# Editing an antibody against a sigma-70 region 2 domain protein

The target is an RNA polymerase sigma-70 region 2 domain-containing protein from Bacillota.

Target sequence: MRKSELLEQLYTQYRYLMYHIAYGILQDHSLAEDAVHAAFLKLAKNNYQISEINCNKTKVFMVIVIRSTALDLYNHNNKFKDVSSLEEQIVEAADDNPTPLELIC

Starting antibody Fv, numbered sequentially along each chain: VH: QVQLVQSGAEVKKPGSSVKVSCKASGGIFRNYVISWVRQAPGQGLEWMGRINPIRGTTNYAQKFQGRVTITADESTSTAYMELSSLRSEDTAVYYCASQDIFTGPGYGALDIWGQGTMVTVSS VL: DIQMTQSPSSLSASVGDRVTITCRASQGIYDLLAWYQQKPGKAPKLLIYDNTILHTGVPSRFSGSGSGTDFTFTISSLQPEDIATYYCQQSDPDSSTFGGGTKVEIK

Here is the predicted structure of the unmutated complex.
């Protein structure tokens, strides 16, 4: 499957789930939409092997990507400058993004 | 790991109000959405509303709109649910429940629950 | 508010049986669906979120499936400790709704 076709199918399958996860963090429709699009830009920049669109490992991966992306936007738009306070508020999911060649499904 | 501890049982007269508290401990309070869910004796679960800490936004089920108020006090790590104009049909166990916005299960799923607060409305 | 119609309201099955419970939403809810187990006198326990993802520590005999408006919860091999009432829940930015519940008993 071509990368562009893969990304389109992932978007079609997961965009609403991803939007709502991002909205739960960002509480702003425009920022949540931005997070979904930014997540897909990250996916476009990396090579990874997904053999099945509709599978739980793929879903979990998409959830990890959107959370990481929404957290980045949340931190960017948060006006607090206390780094230790921000770190205490944010439980980082381990940034265990698969390598670009890792098979997710 | 956050724990939710609710205030004790209450007996109320029709027409009065009740305010149930839900104290969070063992976590960062501002990371949690707090939801309120009630259950009348022998009946199913009924979602009442929630408060999101990021903007202090609240959402209420249509059934309770105008009678329920959900608030939070970050300084005491406590959420509150106030239900007004009580009727006998409001006799139920009232739960607070939460999810961590950043690390919890998906959107809207409630993985941490308080012990419940029995509210009895009788004349 | 979205209505969630859960069926059956009760069922009785033998240990080892496959048990299926359904929820139907009044409109599309995507994958924004959770399943809970509640035992008498206890708070509900989250089993499944995002339609298909098992919550931490939940046995693999529990599963969720479906899409759009029609959702299914399955216990592949019923165990004695699975006696409980089960609920579905949908969530969206405006509100959330539980299904009416399904009481599962052992014959």
């Amino acid at each position: 499957m071509r990368k562009s076709e893969l990304l389109e199918q992932l978007y079609t399958q997961y965009r609403y789930l991803m939007y709502h996860i991002a909205y739960g963090i960002l509480q702003d429709h425009s920022l949540a939409e931005d997070a979904v699009h930014a997540a897909f830009l990250k996916l476009a920049k990396n090579n990874y092997q997904i053999s099945e669109i509709n599978c739980n490992k793929t879903k979990v991966f998409m959830v990890i990507v959107i959370r990481s992306t929404a957290l980045d936007l949340y931190n960017h738009n948060n006006k607090f400058k206390d780094v230790s306070s921000l770190e205490e508020q944010i439980v980082e999911a381990a940034d265990d993004n698969p390598t670009p060649l890792e098979l997710i499904c | 790991q956050v724990q939710l501890v609710q205030s004790g049982a209450e007996v109320k007269k029709p027409g009065s109000s009740v305010k149930v508290s839900c104290k969070a401990s063992g976590g960062i309070f501002r990371n949690y959405v707090i939801s309120w869910v009630r259950q009348a004796p022998g009946q199913g679960l009924e979602w009442m509303g929630r408060i999101n800490p990021i903007r202090g936004t609240t959402n209420y089920a249509q059934k309770f709109q105008g009678r329920v108020t959900i608030t939070a006090d970050e300084s005491t790590s406590t959420a509150y649910m106030e239900l007004s104009s009580l009727r006998s049909e409001d006799t139920a166990v009232y739960y607070c429940a939460s999810q961590d916005i950043f690390t919890g299960p998906g959107y809207g799923a409630l993985d941490i629950w308080g012990q419940g607060t029995m509210v009895t409305v009788s004349s | 508010d979205i209505q969630m119609t859960q069926s059956p309201s009760s069922l009785s099955a033998s240990v080892g049986d496959r048990v299926t419970i359904t929820c139907r939403a009044s409109q599309g809810i995507y994958d924004l669906l959770a399943w809970y187990q509640q035992k008498p006198g206890k708070a509900p326990k989250l089993l499944i979120y995002d339609n298909t993802i098992l919550h931490t520590g939940v046995p693999s005999r529990f599963s969720g499936s479906g899409s759009g408006t029609d959702f299914t919860f399955t216990i592949s091999s019923l165990q004695p400790e699975d006696i409980a009432t089960y609920y579905c829940q949908q969530s969206d930015p405006d509100s959330s709704t539980f299904g009416g519940g399904t009481k599962v008993e052992i014959k």

All structures and binding effects described here come from computational prediction, not from experiments.

## VH I101L

What happens when VH I101L moves a side-chain branch in CDR-H3? The edit is predicted to stabilize the complex, and this design becomes the template. VH Ile101 rests against target Ile25, whereas leucine lies on target Gly24. Branching farther from the backbone may suit the shallow surface a glycine leaves on a helix. VH Tyr107 also gains a backbone hydrogen bond to target His20.

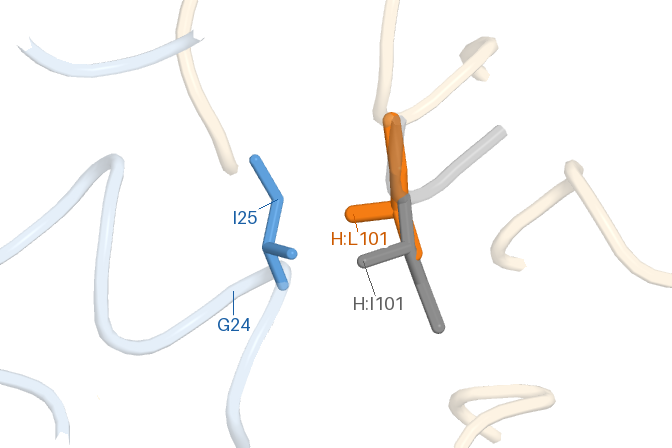
VH I101L beside target Gly24 and Ile25, with the old side chain gray, the new one orange and target residues blue. Only one of the repeated predictions is pictured each time, with dashes for its possible hydrogen bonds; a bond that most other predictions lack is treated as absent in the text.

## VH I54R, VH G104S and VL D92S

How do VH I54R, VH G104S and VL D92S fare together? They are expected to reduce affinity sharply, so the template stays. In CDR-H2, VH Ile54 touches target Ile25, Gln27 and Tyr74; arginine keeps only Tyr74, adding a hydrogen bond to it. VH Ser104 retains glycine's backbone bond to target Arg67, while VL Ser92 loses a faint contact with target His20. The pose shifts, pulling VH Asn52 off target Gly24 and Gln27. No single edit can be blamed.

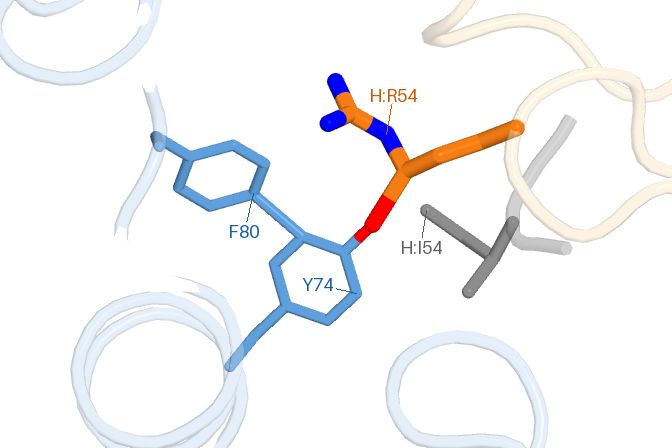
VH I54R with target Tyr74 and Phe80, the old binder laid onto the new pose.

## VH I54M, VH G104D and VL D50E

What about VH I54M, VH G104D and VL D50E? This set is predicted to be highly damaging and is dropped. VH Asp104 forms a salt bridge with target Arg67, and VL Glu50 trades target Leu17 for Val63. But VH Met54 holds only target Tyr74, and VH Asn52 again loses its grip as the pose moves. A complementary charge pair apparently cannot offset those losses.

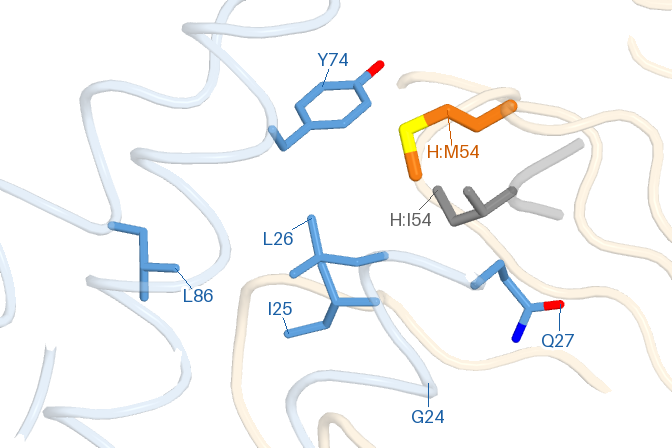
VH I54M with target Gly24, Ile25, Leu26, Gln27, Tyr74 and Leu86.

## VH I54L

How does VH I54L do alone? It is predicted to destabilize the complex, and the template keeps isoleucine. Leucine still meets target Ile25 and Tyr74 but misses Gln27, and VH Tyr107 loses its bond to target His20. The two side chains are equally large and hydrophobic, so shape probably makes the difference here.

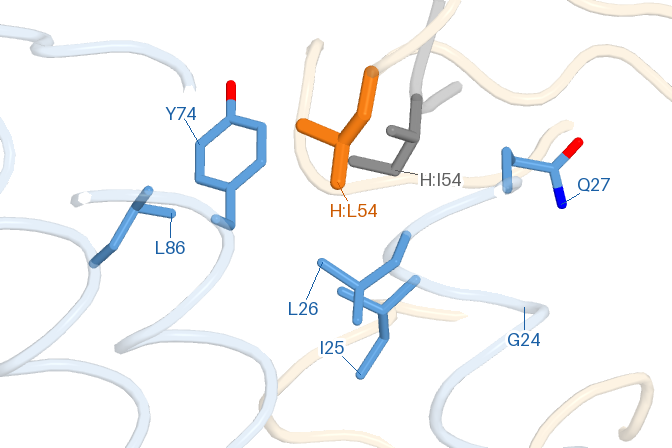
VH I54L among target Gly24, Ile25, Leu26, Gln27, Tyr74 and Leu86.

## VH N52I

What does VH N52I do to CDR-H2? It is expected to reduce affinity greatly and is set aside. VH Asn52 hydrogen-bonds to the backbone of target Gly24 and leans on Gln27. Isoleucine has no polar group to offer and only grazes both. The pose shifts, and VH Thr57 loses its hydrogen bond to target Gln27, suggesting that asparagine helps position the loop.

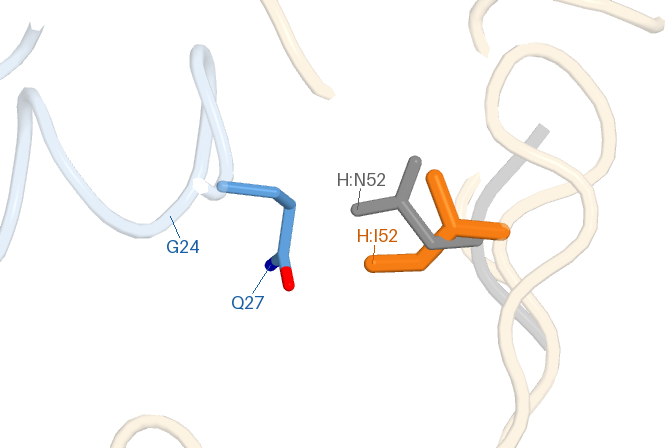
VH N52I with target Gly24 and Gln27, the old binder laid onto the new pose.

## VL Y30H

What follows from VL Y30H in CDR-L1? The edit is predicted to be tolerated, with no gain, so the template is unchanged. Histidine lies against target Tyr16 as tyrosine does, so a smaller ring seems sufficient. VH Arg30 loses target Leu86 without evident cost, a reminder that some contacts matter little.

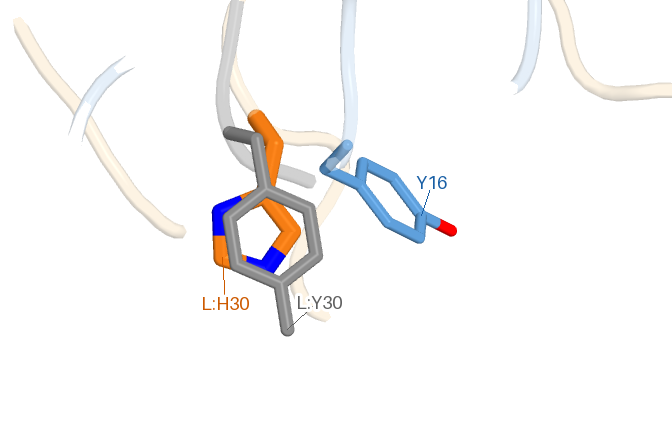
VL Y30H next to target Tyr16.

## VH N31S, VH G104A and VL Y30L

Where do VH N31S, VH G104A and VL Y30L lead? They are predicted to destabilize the complex severely and are discarded. In the template, VH Asn31 has no lasting target contact, VH Gly104 bonds through its backbone to target Arg67, and VL Tyr30 meets target Tyr16. The variant has no reliable pose, so its contacts cannot be read. Every set replacing VH Gly104 has fared badly, perhaps because the loop needs glycine's flexibility, though that change is never isolated.

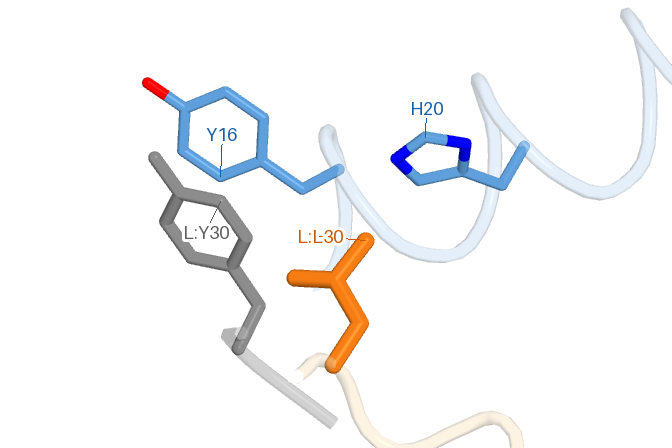
VL Y30L with target Tyr16 and His20.

## VL T52I

What is the effect of VL T52I in CDR-L2? It is predicted to be very damaging, and threonine stays. VL Thr52 hydrogen-bonds to target Asn56 and Lys59. Isoleucine keeps the branching but lacks the hydroxyl, and the model cannot place the variant with confidence. That hydroxyl plausibly anchors the loop to this polar patch.

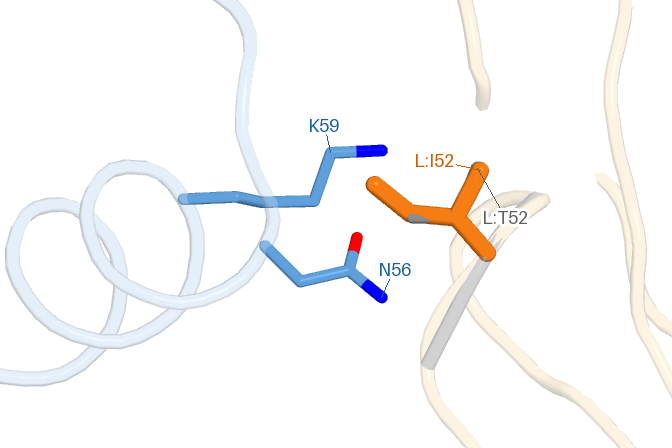
VL T52I with target Asn56 and Lys59, the variant laid onto the template's pose.

## VL L32S

What if VL L32S shrinks a CDR-L1 side chain? Affinity is expected to stay about the same, and the edit is not kept. VL Leu32 touches target Leu17 and His20, while serine reaches only His20. Neighboring VL Asp31 takes up the Leu17 contact, which may compensate.

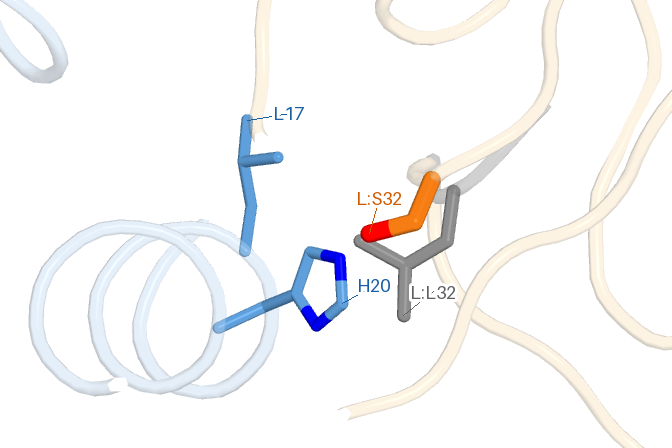
VL L32S near target Leu17 and His20.

## VH G106F

How does the complex respond to VH G106F in CDR-H3? The edit is expected to enhance affinity and joins the template. VH Gly106 merely brushes target Arg67, but phenylalanine nestles against target Leu17, Ile21, Lys59 and Val63, probably filling a largely hydrophobic hollow between helices. The pose adjusts: VH Asp100 gains a backbone bond to target Arg67 and VL Asp50 a salt bridge with target Lys59, although VH Tyr107 gives up target Gly24 and its bond to His20.

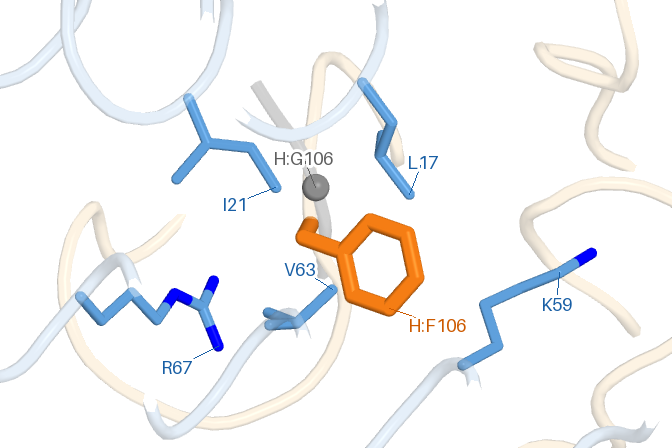
VH G106F with target Leu17, Ile21, Lys59, Val63 and Arg67.

## VH N52Y

What comes of VH N52Y, which puts a ring in CDR-H2? It is predicted to destabilize the complex, so asparagine remains. Tyrosine covers target Gly24 and Gln27 but makes no hydrogen bond to the Gly24 backbone, and VH Ile54 slips off Gln27. Both replacements of VH Asn52 forfeit that bond, so packing alone seems a poor substitute.

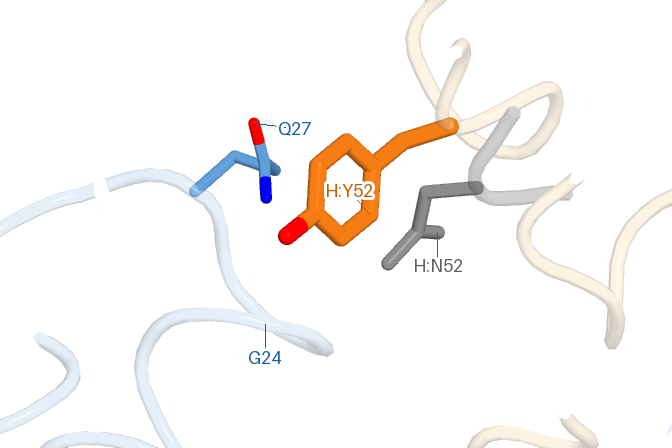
VH N52Y beside target Gly24 and Gln27.

## VL I53T

How does VL I53T, adding a hydroxyl to CDR-L2, turn out? A large reduction in affinity is expected, and the template stands. VL Ile53 sits against target Asn56 and Lys59. Threonine exchanges that packing for a hydrogen bond to Lys59, and VL Thr52 gains one too. Exposed hydrogen bonds compete with water, so they may be worth less than the lost nonpolar cover.

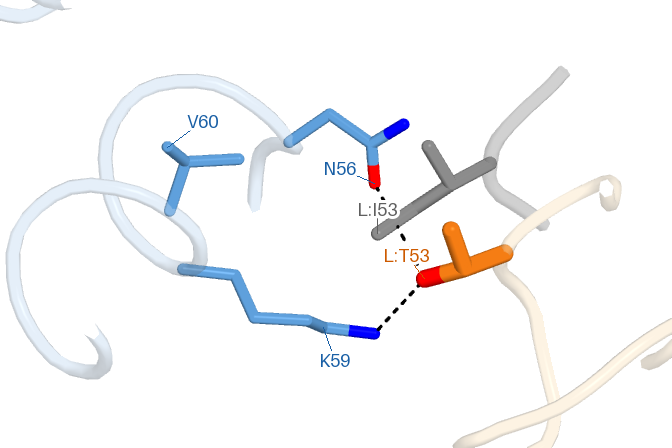
VL I53T with target Asn56, Lys59 and Val60.

## VH I28V

What does trimming a methyl group from CDR-H1 with VH I28V do? It is predicted to be damaging and is not carried forward. Neither side chain touches the target consistently, though VH Phe106 loses contact with target Lys59. The contacts offer no clear explanation.

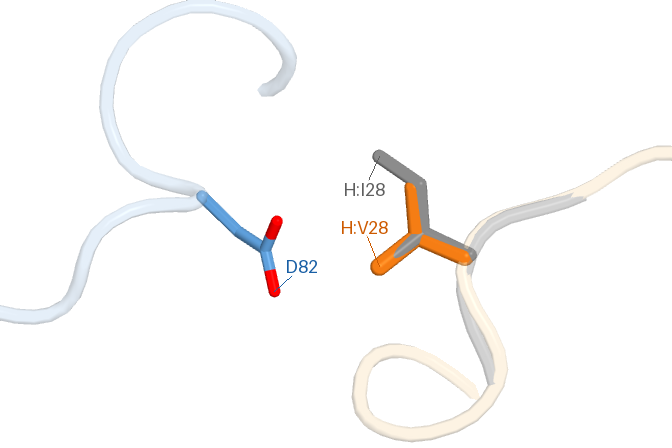
VH I28V with target Asp82, the old binder laid onto the new pose.

## VH T57L, VH L101Q and VH P105V

What results from combining VH T57L, VH L101Q and VH P105V? The complex is predicted to be greatly destabilized, and all three are dropped. No dependable pose emerges. In the template, VH Thr57 hydrogen-bonds to target Gln27, VH Leu101 covers target Gly24 and Ile25, and the backbones of VH Leu101 and Pro105 engage target Arg67. Losing a hydroxyl, a hydrophobic contact or proline's rigidity could each be responsible.

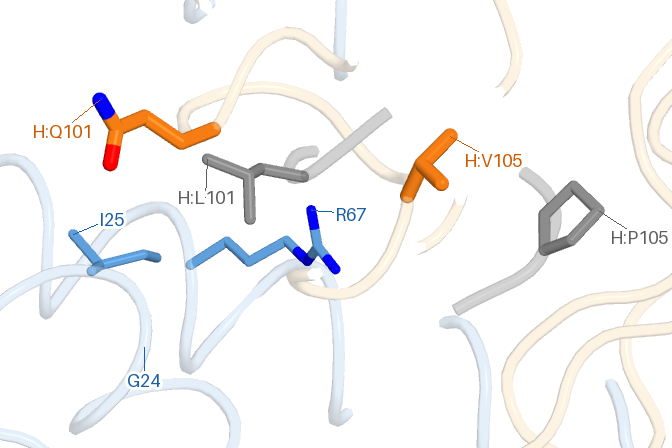
VH L101Q and VH P105V with target Gly24, Ile25 and Arg67.

## VH I54L, VL L32F and VL P93F

How does VH I54L fare alongside VL L32F and VL P93F? The combination is predicted to be advantageous and becomes the template. In CDR-L3, VL Pro93 touches only target His20, whereas phenylalanine spreads across target Tyr19, His20, Tyr23 and His29. VL Phe32 meets target Leu17 and His20, where leucine in this template meets Tyr16. VH Leu54 keeps only target Tyr74, but VH Arg55 gains Tyr74 and a hydrogen bond to the target's Leu26 backbone. Because VH I54L alone was unfavorable on an earlier template, the new rings are the likelier source of the gain, though neither is tested separately.

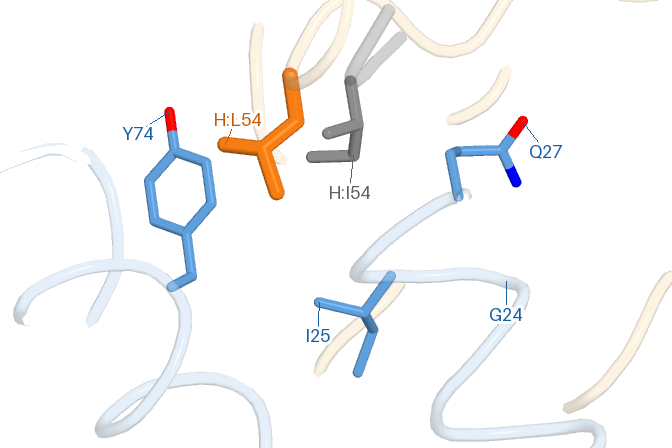
VH I54L with target Gly24, Ile25, Gln27 and Tyr74.

## The resulting design

The best design carries VH I54L, I101L and G106F with VL L32F and P93F. It is predicted to bind far better than the start, with a confidently modelled interface.

Final sequences: VH: QVQLVQSGAEVKKPGSSVKVSCKASGGIFRNYVISWVRQAPGQGLEWMGRINPLRGTTNYAQKFQGRVTITADESTSTAYMELSSLRSEDTAVYYCASQDLFTGPFYGALDIWGQGTMVTVSS VL: DIQMTQSPSSLSASVGDRVTITCRASQGIYDFLAWYQQKPGKAPKLLIYDNTILHTGVPSRFSGSGSGTDFTFTISSLQPEDIATYYCQQSDFDSSTFGGGTKVEIK

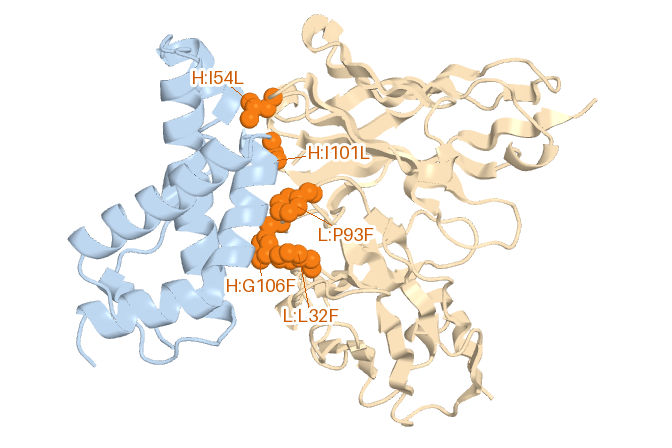
The whole final complex, with the target pale blue, the binder pale orange and side chains that differ from the start as orange spheres.

## What this target wants

The predictions favor hydrophobic side chains on the target's helices: phenylalanine at VH 106 against target Leu17, Ile21 and Val63, and leucine at VH 101 near target Gly24 and Ile25, beside the untested VH Phe102. Rings at VL 32 and VL 93, around target His20, are favored as part of a combination. VL 30 accepts tyrosine or histidine against target Tyr16.

They also favor keeping the polar anchors: VH Asn52 on the target's Gly24 backbone, VL Thr52 on target Asn56, and the CDR-H3 backbone on target Arg67. VL Asp31 and Asp50 complement target Lys59, while VL 53 does better with isoleucine than threonine.

The modelled results argue against swapping those asparagine and threonine anchors for bulkier, less polar residues, or shortening VH Ile28, and they suggest caution in replacing VH Gly104. A new hydrogen bond or salt bridge is no assurance of a predicted gain when existing packing is given up.